Side-chain changes in a minibinder against the RNA-binding protein KhpA

A phenylalanine near the N terminus of the bacterial RNA-binding protein KhpA lies on a helical face rich in leucine, isoleucine and alanine, with polar residues around its rim. This face is the site addressed here by a 72-residue minibinder. All structures and binding outcomes below come from computation, and none has been measured.

Target sequence: MAEKTPAYQAFLEYVIKSLVDHPDDVRIERKIDEMGVLLSVRINQEDMGQVIGKGGATIKAIRNLVKIIGMKNRARVNLKLEEPVKKEGSGVEDLKI

Starting binder sequence: QDIEEKLYRLFSKVDDSLRRKAERLMKSPKKKRIFLKLFEAFYEYGDDIKDYSEDEANEIVKSIIDIVENAQ

Modelled complex:
């Protein structure tokens, strides 16, 4: 059964796809936990630097905008940029580029 | 044009230094296009976003500036 994508997730997808060179590799998963909504983003390894930005300024800015949309939609939304998945075994961590 | 009017309403709540930085950034036609597209997407996807607090307005403008300054 398909679920409607929340506004804050649709916004995140729009912005990330607009910033990257490989928009078709963008994956966003939504999970709900005790802290609220967690949006986990996976992107092409070559796009990590563009999304993170100098000193993390870009990803921090995206997180702030998503947070504001979340609050207006009555959700506490957190964003995590996942490390690109390796071929075997998953050691998912945030990357600094 | 409609989105620019909404942006100017937001600017009335933003610290003068941030507003001026955004205006300087938008003197570049390319950066203005990116700024307005990001703001339009933000406005369009926000639910009932008709008024922002001063803190929210500052966060929105600063965040869009940071994205635009790092865009390729």
């Amino acid at each position: 059964m398909a679920e409607k994508t929340p506004a804050y997730q649709a916004f995140l997808e729009y912005v990330i796809k607009s910033l990257v060179d490989h928009p078709d590799d963008v994956r966003i998963e939504r999970k709900i936990d005790e802290m609220g909504v967690l949006l986990s983003v996976r992107i092409n390894q070559e796009d990590m630097g563009q999304v993170i930005g100098k000193g993390g300024a870009t990803i921090k800015a995206i997180r702030n905008l998503v947070k504001i949309i979340g609050m207006k939609n009555r959700a506490r939304v957190n964003l995590k940029l996942e490390e690109p998945v390796k071929k075997e075994g998953s050691g998912v961590e945030d990357l600094k580029i | 044009q409609d989105i620019e009017e909404k942006l100017y309403r937001l600017f009335s709540k933003v610290d003068d230094s941030l507003r001026r930085k955004a205006e300087r950034l938008m003197k570049s036609p390319k950066k203005k296009r990116i700024f307005l597209k990001l703001f339009e997407a933000f406005y369009e996807y926000g639910d009932d976003i008709k008024d922002y607090s001063e803190d929210e307005a500052n966060e929105i403008v600063k965040s869009i500036i940071d994205i635009v300054e790092n865009a390729q």

The binder meets the target mainly through its third and fourth helices. On helix 3, L38 rests against target V15, A41 and Y45 flank target F11, and F42 touches target F11, L65, I68 and I69. On helix 4, I60, S63 and I64 gather around target L65, I67 reaches target L19, A61 and I62, and E56 forms a salt bridge with target K72. Each trial alters the template, meaning the best design so far, and is compared with it. Every change names a binder residue, and the starting design is the first template.

In trial 1, E59Y is predicted to be harmful. The glutamate on helix 4 only grazes target K67 and I68, whereas the tyrosine lies against target N64 and I68 and hydrogen-bonds to N64. Meanwhile binder I60 loses its contact with target L65. The ring may gain its place on the rim at the expense of nonpolar packing nearby. The template is unchanged.

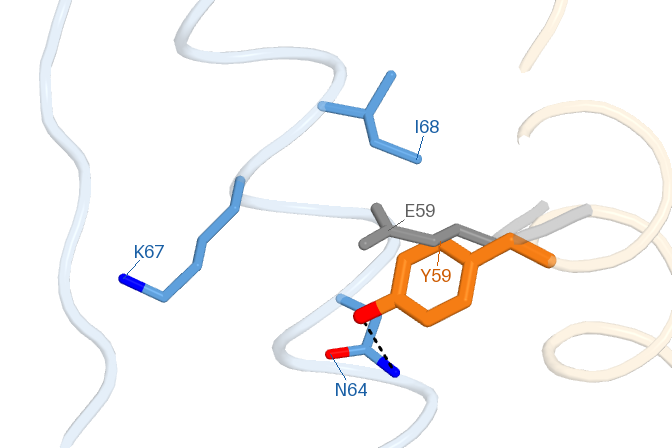
E59Y beside target N64, K67 and I68, with the old side chain in gray, the new one in orange and target residues in blue. Each close-up shows one of several predicted models, with close polar atoms joined by dashes; only those that persist from model to model count as bonds in the text.

Trial 2 combines I60E/D66N, and predicted binding is much weaker. Binder I60 packs against target L65 and I68, but glutamate in its place finds no lasting partner. At position 66, asparagine merely skims target A57, T58 and A61, as aspartate does. Replacing a hydrophobic contact with a charge is the likelier cause, although the changes are not tested separately. Both are discarded.

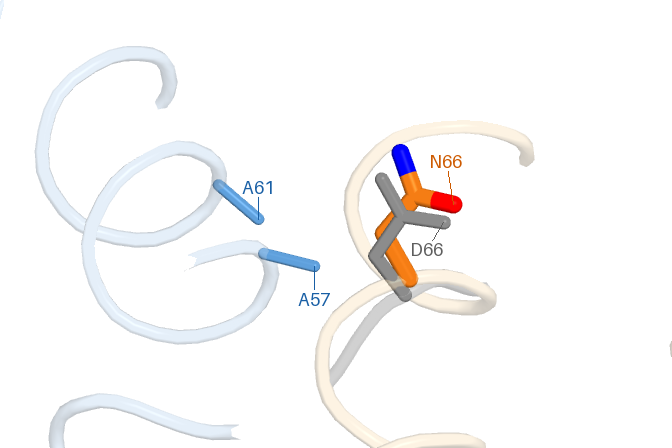
D66N near target A57 and A61.

With A71S in trial 3, computed binding stays about level. The alanine, in the binder's C-terminal tail, has no consistent contact with the target, and the serine just brushes target L19. A leucine side chain offers a hydroxyl group no hydrogen bond, so there is presumably little to gain. Alanine stays.

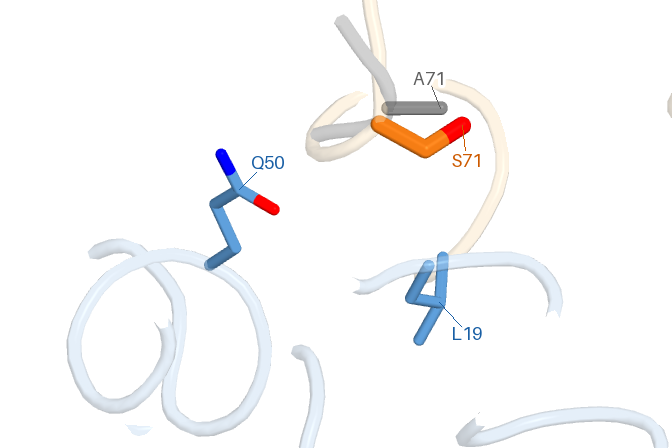
A71S with target L19 and Q50.

Y45I, in trial 4, is predicted to be harmless, with no clear benefit. The tyrosine at the end of helix 3 covers target A10 and F11. Isoleucine keeps both and adds target A7, while binder Y52 slips away from target K72. This nonpolar patch apparently does not require an aromatic partner. The change is not adopted.

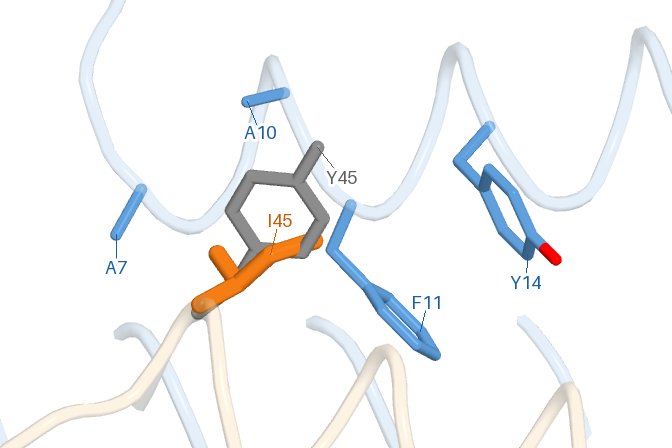
Y45I against target A7, A10, F11 and Y14.

Trial 5 introduces L36E, which is expected to enhance affinity. Neither leucine nor glutamate at this helix 3 position stays in contact with the target, though binder Y52 now packs against target I68. Direct contacts do not explain the gain. Glutamate might favor the binder's fold by pairing with the lysines and arginine nearby in the sequence. L36E enters the template.

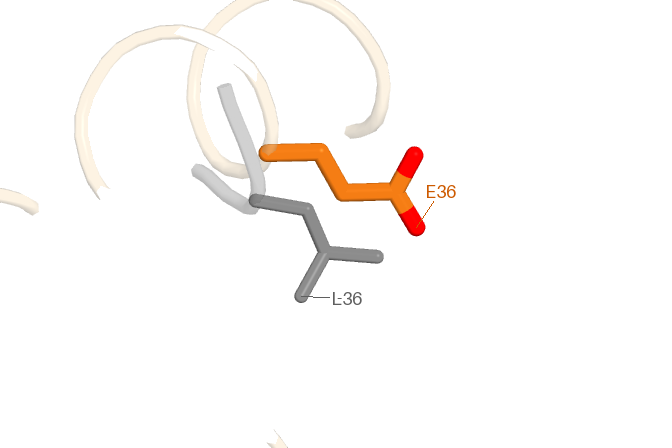
L36E, with no target residue close enough to be drawn.

In trial 6, F42W makes computed binding go down. Tryptophan touches the same target residues as phenylalanine, namely F11, L65, I68 and I69, and binder E59 additionally settles against target N64 and I68. No lost contact accounts for the decline. The larger indole may simply fit this hydrophobic hollow less well, and phenylalanine is retained.

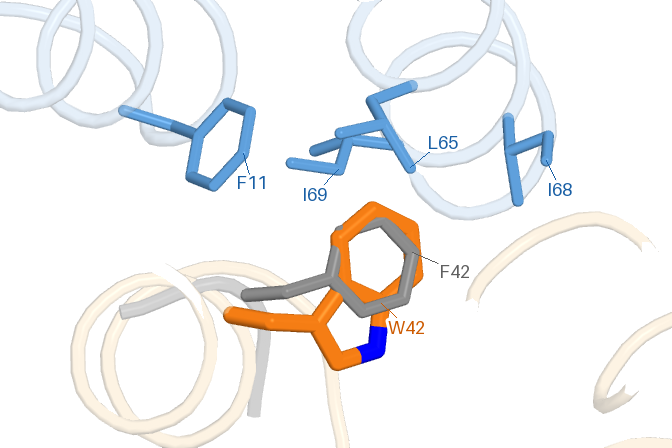
F42W among target F11, L65, I68 and I69.

N70Y, the change in trial 7, is inferior by the score. With asparagine at this position near the end of helix 4, the binder makes a backbone hydrogen bond to target Q50. Tyrosine instead leans on target A57, and the bond disappears. Since the bond involves the main chain, its loss suggests that accommodating the ring displaces the helix end. The template keeps N70.

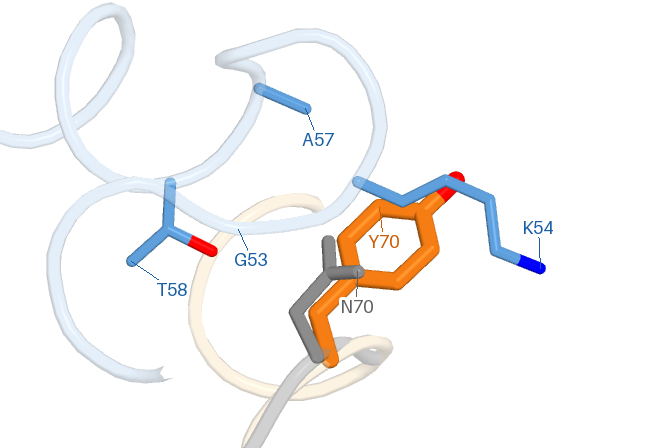
N70Y near target G53, K54, A57 and T58.

Trial 8 places N70W at the same position, and predicted binding is weaker. The tryptophan lies along target K54, and the backbone hydrogen bond to target Q50 is again absent. The two aromatic residues find different partners but give up the same bond, which suggests that this polar edge suits a compact side chain better. Tryptophan is also set aside.

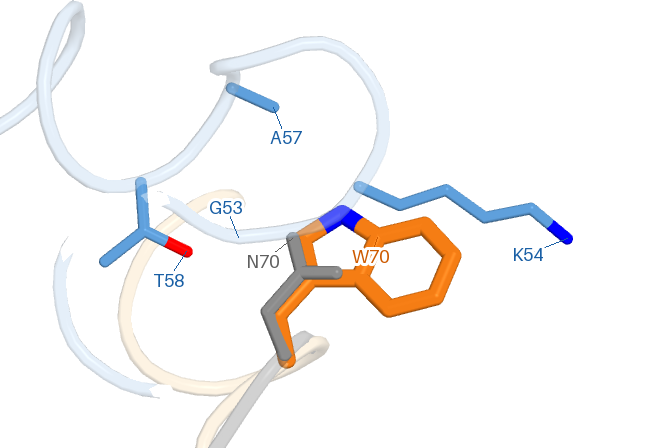
N70W near target G53, K54, A57 and T58.

For E44D in trial 9, the expected affinity is essentially unchanged. Neither acid at this helix 3 position engages the target steadily. The change preserves the negative charge and shortens the side chain by a methylene group, which plausibly matters little without a partner. Glutamate remains.

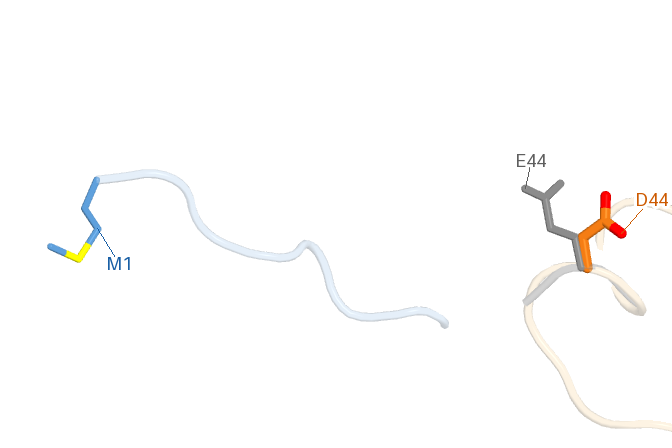
E44D with target M1.

The pair A41M/I64L in trial 10 is predicted to be very harmful. Methionine contacts target F11 and Y14, as alanine does, and leucine packs against target L65, which I64 only grazes in this template. Binder K37 gains contact with target Y14, but binder I67 parts from target L19. A long side chain at position 41 could wedge the helices apart, or leucine could disturb the packing of helix 4. The trial cannot distinguish these possibilities, and neither change is kept.

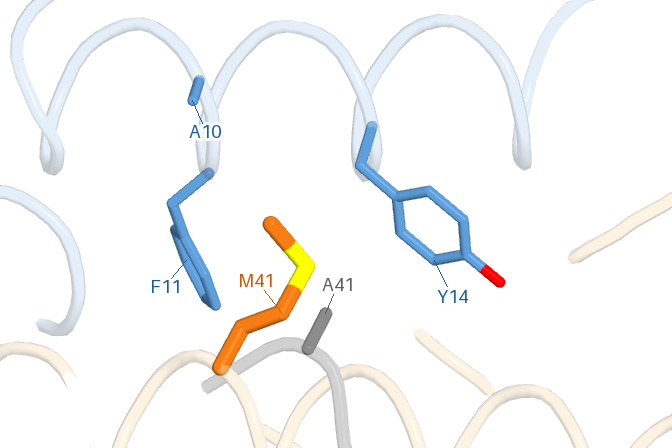
A41M facing target A10, F11 and Y14.

In trial 11, F42L is expected to reduce affinity sharply. Leucine still reaches target F11 and I69 but falls short of target L65 and I68, and a new contact between binder K37 and target Y14 does not compensate. Taken with the tryptophan result, this points to a hollow with a preferred size and shape, which phenylalanine matches best of the three. F42 stays in place.

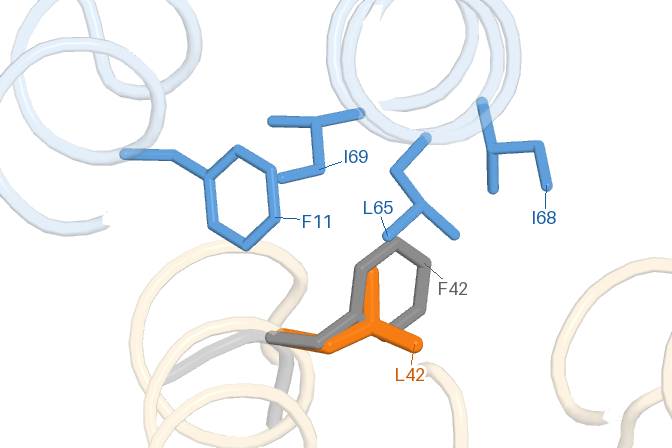
F42L among target F11, L65, I68 and I69.

Trial 12 brings L38F/I64N, and computed binding falls steeply. On helix 3, leucine rests on target V15, whereas phenylalanine leaves it for target Y14, S18 and L19. Binder K37 also meets Y14. Asparagine at position 64 stays at the fringe of target L65, like the isoleucine it replaces. The ring may be too bulky for the space over V15, and the amide may be poorly suited to nonpolar surroundings, but their effects cannot be separated. The pair is dropped.

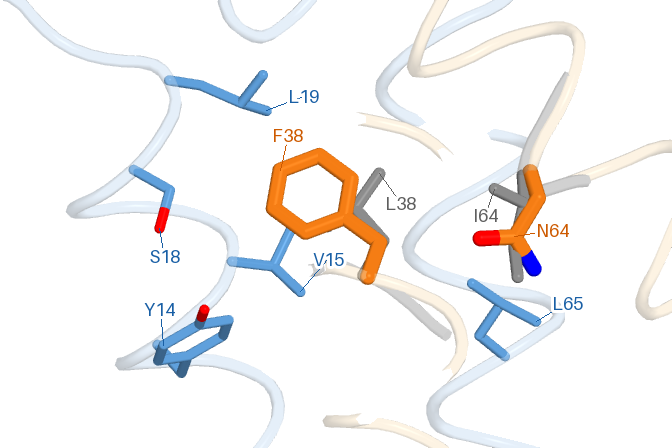
L38F/I64N with target Y14, V15, S18, L19 and L65.

Y43L, in trial 13, is predicted to be helpful. Position 43 follows F42 on helix 3, yet neither tyrosine nor leucine holds a contact with the target, so the interface offers no direct explanation. Leucine favors helices and may improve packing within the binder. The template now carries L36E/Y43L.

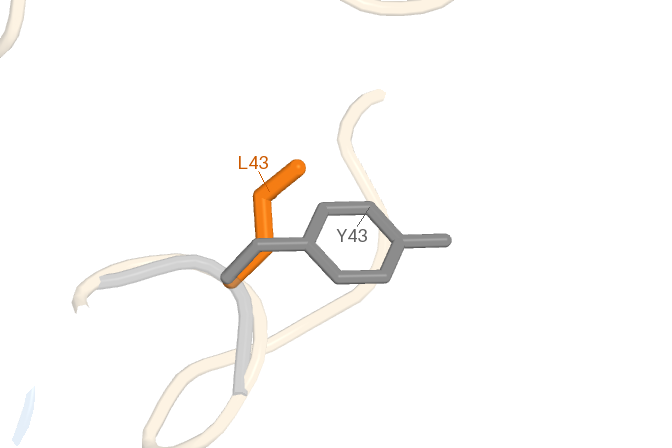
Y43L, with no target residue near enough to be shown.

With I34L/D66T in trial 14, predicted binding is stronger. On helix 3, I34 has no lasting target contact, and leucine comes lightly up to target L19. On helix 4, threonine packs against target A57 and A61, which aspartate only skims. Binder K37 and I64 also settle onto target Y14 and L65, respectively. An uncharged side chain bearing a methyl group plausibly suits the alanine patch better than a carboxylate, although the gain can be assigned only to the pair. Both changes join the template.

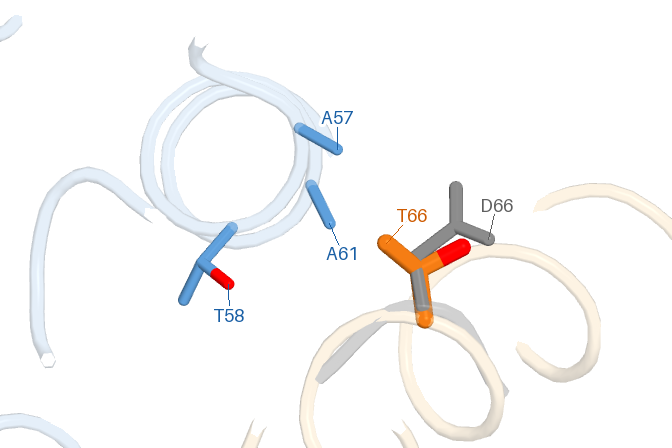
D66T against target A57, T58 and A61.

Trial 15 tests K37R, and the score is about the same. The lysine on helix 3 lies against target Y14, while arginine makes only glancing contact with it. Both are long and positively charged, and the looser packing appears to cost little at this edge of the site. Lysine is retained.

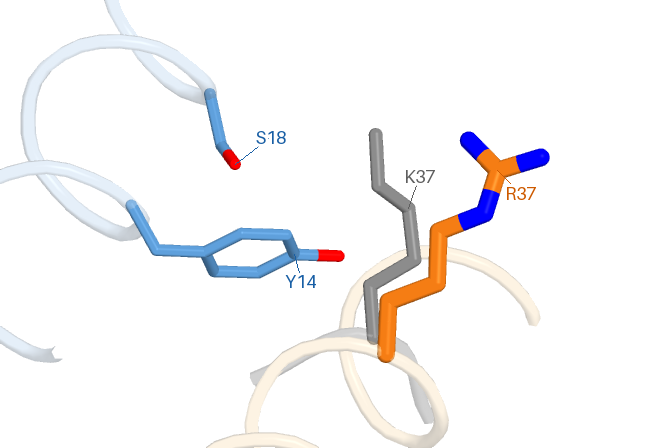
K37R beside target Y14 and S18.

Y45A in trial 16 leaves computed binding roughly where it is. In the current template the tyrosine covers target A7, A10 and F11. Alanine keeps A7 and F11 and trades A10 for target I69, while binder Q72 loses its hydrogen bond and packing with target Q50. As with isoleucine, the ring seems dispensable when another nonpolar residue takes its place. The template is not updated.

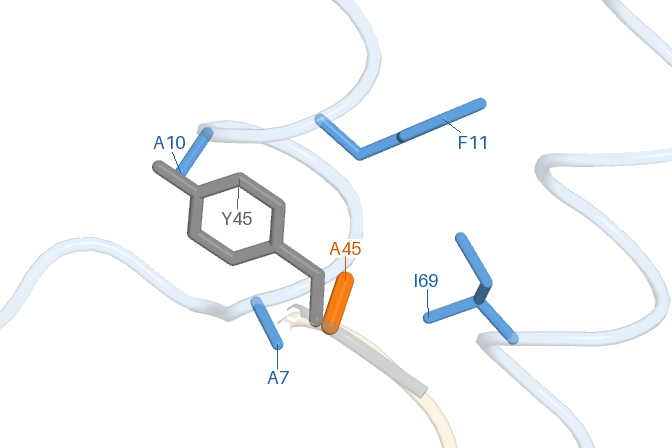
Y45A with target A7, A10, F11 and I69.

In trial 17, S28R/K37R is predicted to be neither helpful nor harmful. Position 28, in a binder loop, stays clear of the target as serine or arginine. This time R37 hydrogen-bonds to target Y14 and S18, replacing the lysine's packing on Y14. Such bonds at the rim probably compete with water and bring little net gain, consistent with the neutral result for K37R alone. Neither change is carried forward.

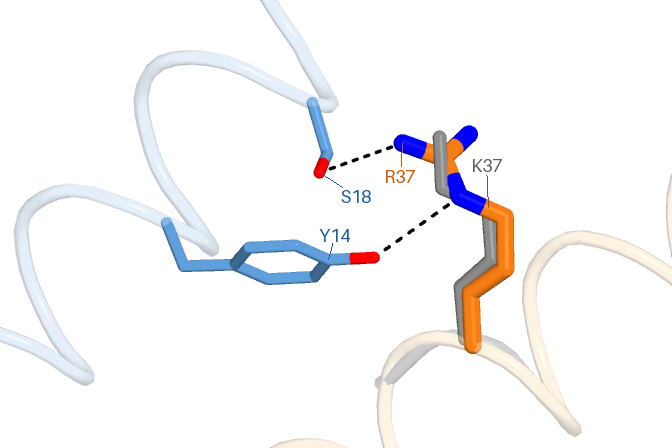
K37R with target Y14 and S18.

Trial 18 pairs Y45A/Q72N, with no appreciable shift in predicted binding. Alanine touches target A7 and I69 and makes a backbone hydrogen bond to target N73, but gives up the tyrosine's contacts with target A10 and F11. At the binder's C terminus, the shorter asparagine keeps the hydrogen bond to target Q50 without the glutamine's packing. Both positions appear able to rearrange at little cost. The template stands.

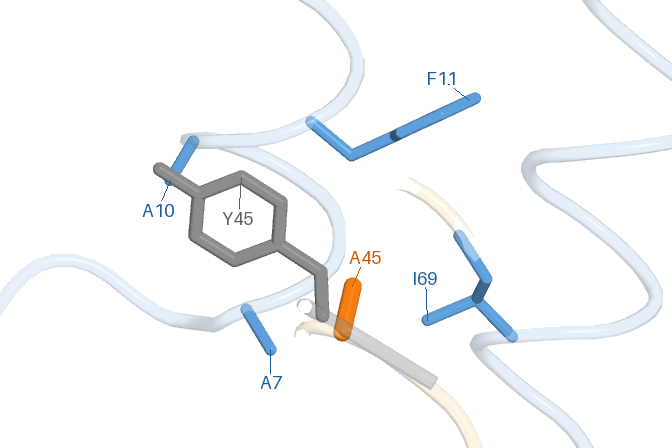
Y45A near target A7, A10, F11 and I69.

G46V, in trial 19, is far inferior by the score. The glycine, in the loop just after helix 3, barely reaches target I69. Valine packs against target K72 and binder Y45 gains target I69, while binder K37 loses target Y14. Glycine can adopt backbone angles that are unfavorable for the branched valine, so a strained turn that shifts helix 3 is a plausible explanation. Glycine is kept.

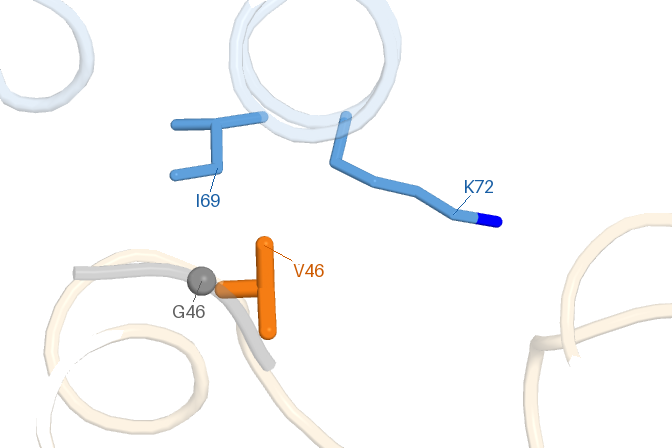
G46V beside target I69 and K72.

The best design overall is the template from trial 14, which carries I34L/L36E/Y43L/D66T. Its predicted binding is much stronger than that of the starting design, and its interface is modelled with confidence.

Final binder sequence: QDIEEKLYRLFSKVDDSLRRKAERLMKSPKKKRLFEKLFEAFLEYGDDIKDYSEDEANEIVKSIITIVENAQ

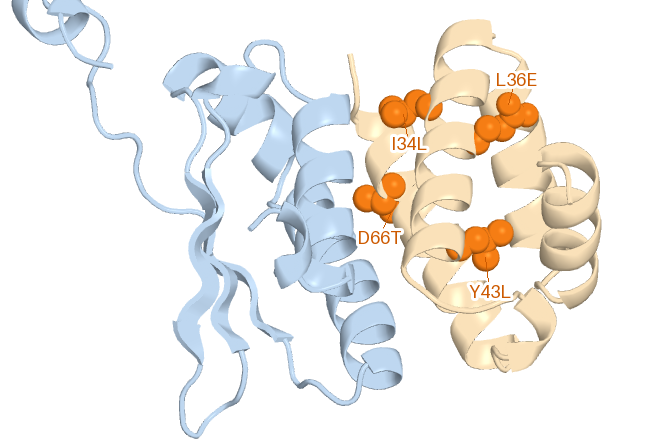
The whole final complex, with the target in pale blue, the binder in pale orange and the side chains that differ from the start as orange spheres.

The predictions favor a binder that covers this target's hydrophobic face with closely fitted side chains. At the center, target F11, L65, I68 and I69 prefer phenylalanine at binder position 42 over either tryptophan or leucine. Around it, the favored arrangement has leucine at 38 over target V15, alanine at 41 against target F11 and Y14, and isoleucines at 60 and 64 on target L65, although these positions are varied only in failing pairs. Binder I67, never varied, covers target L19, A61 and I62. Threonine at 66 on target A57 and A61, introduced together with leucine at 34, is also favored.

At the rim, the best model has binder E56 in a salt bridge with target K72, E59 and S63 hydrogen-bonded to target N64, and N70 bonded to target Q50 and T58. Binder positions 37, 44, 45, 71 and 72 tolerate the replacements tried. Positions away from the target also deserve attention, since glutamate at 36 and leucine at 43 each improve predicted binding. The predictions argue against large aromatic residues at 59 and 70, against valine in place of the loop glycine at 46 and, more tentatively, against added bulk at 38 and 41 or polar residues at 60 and 64.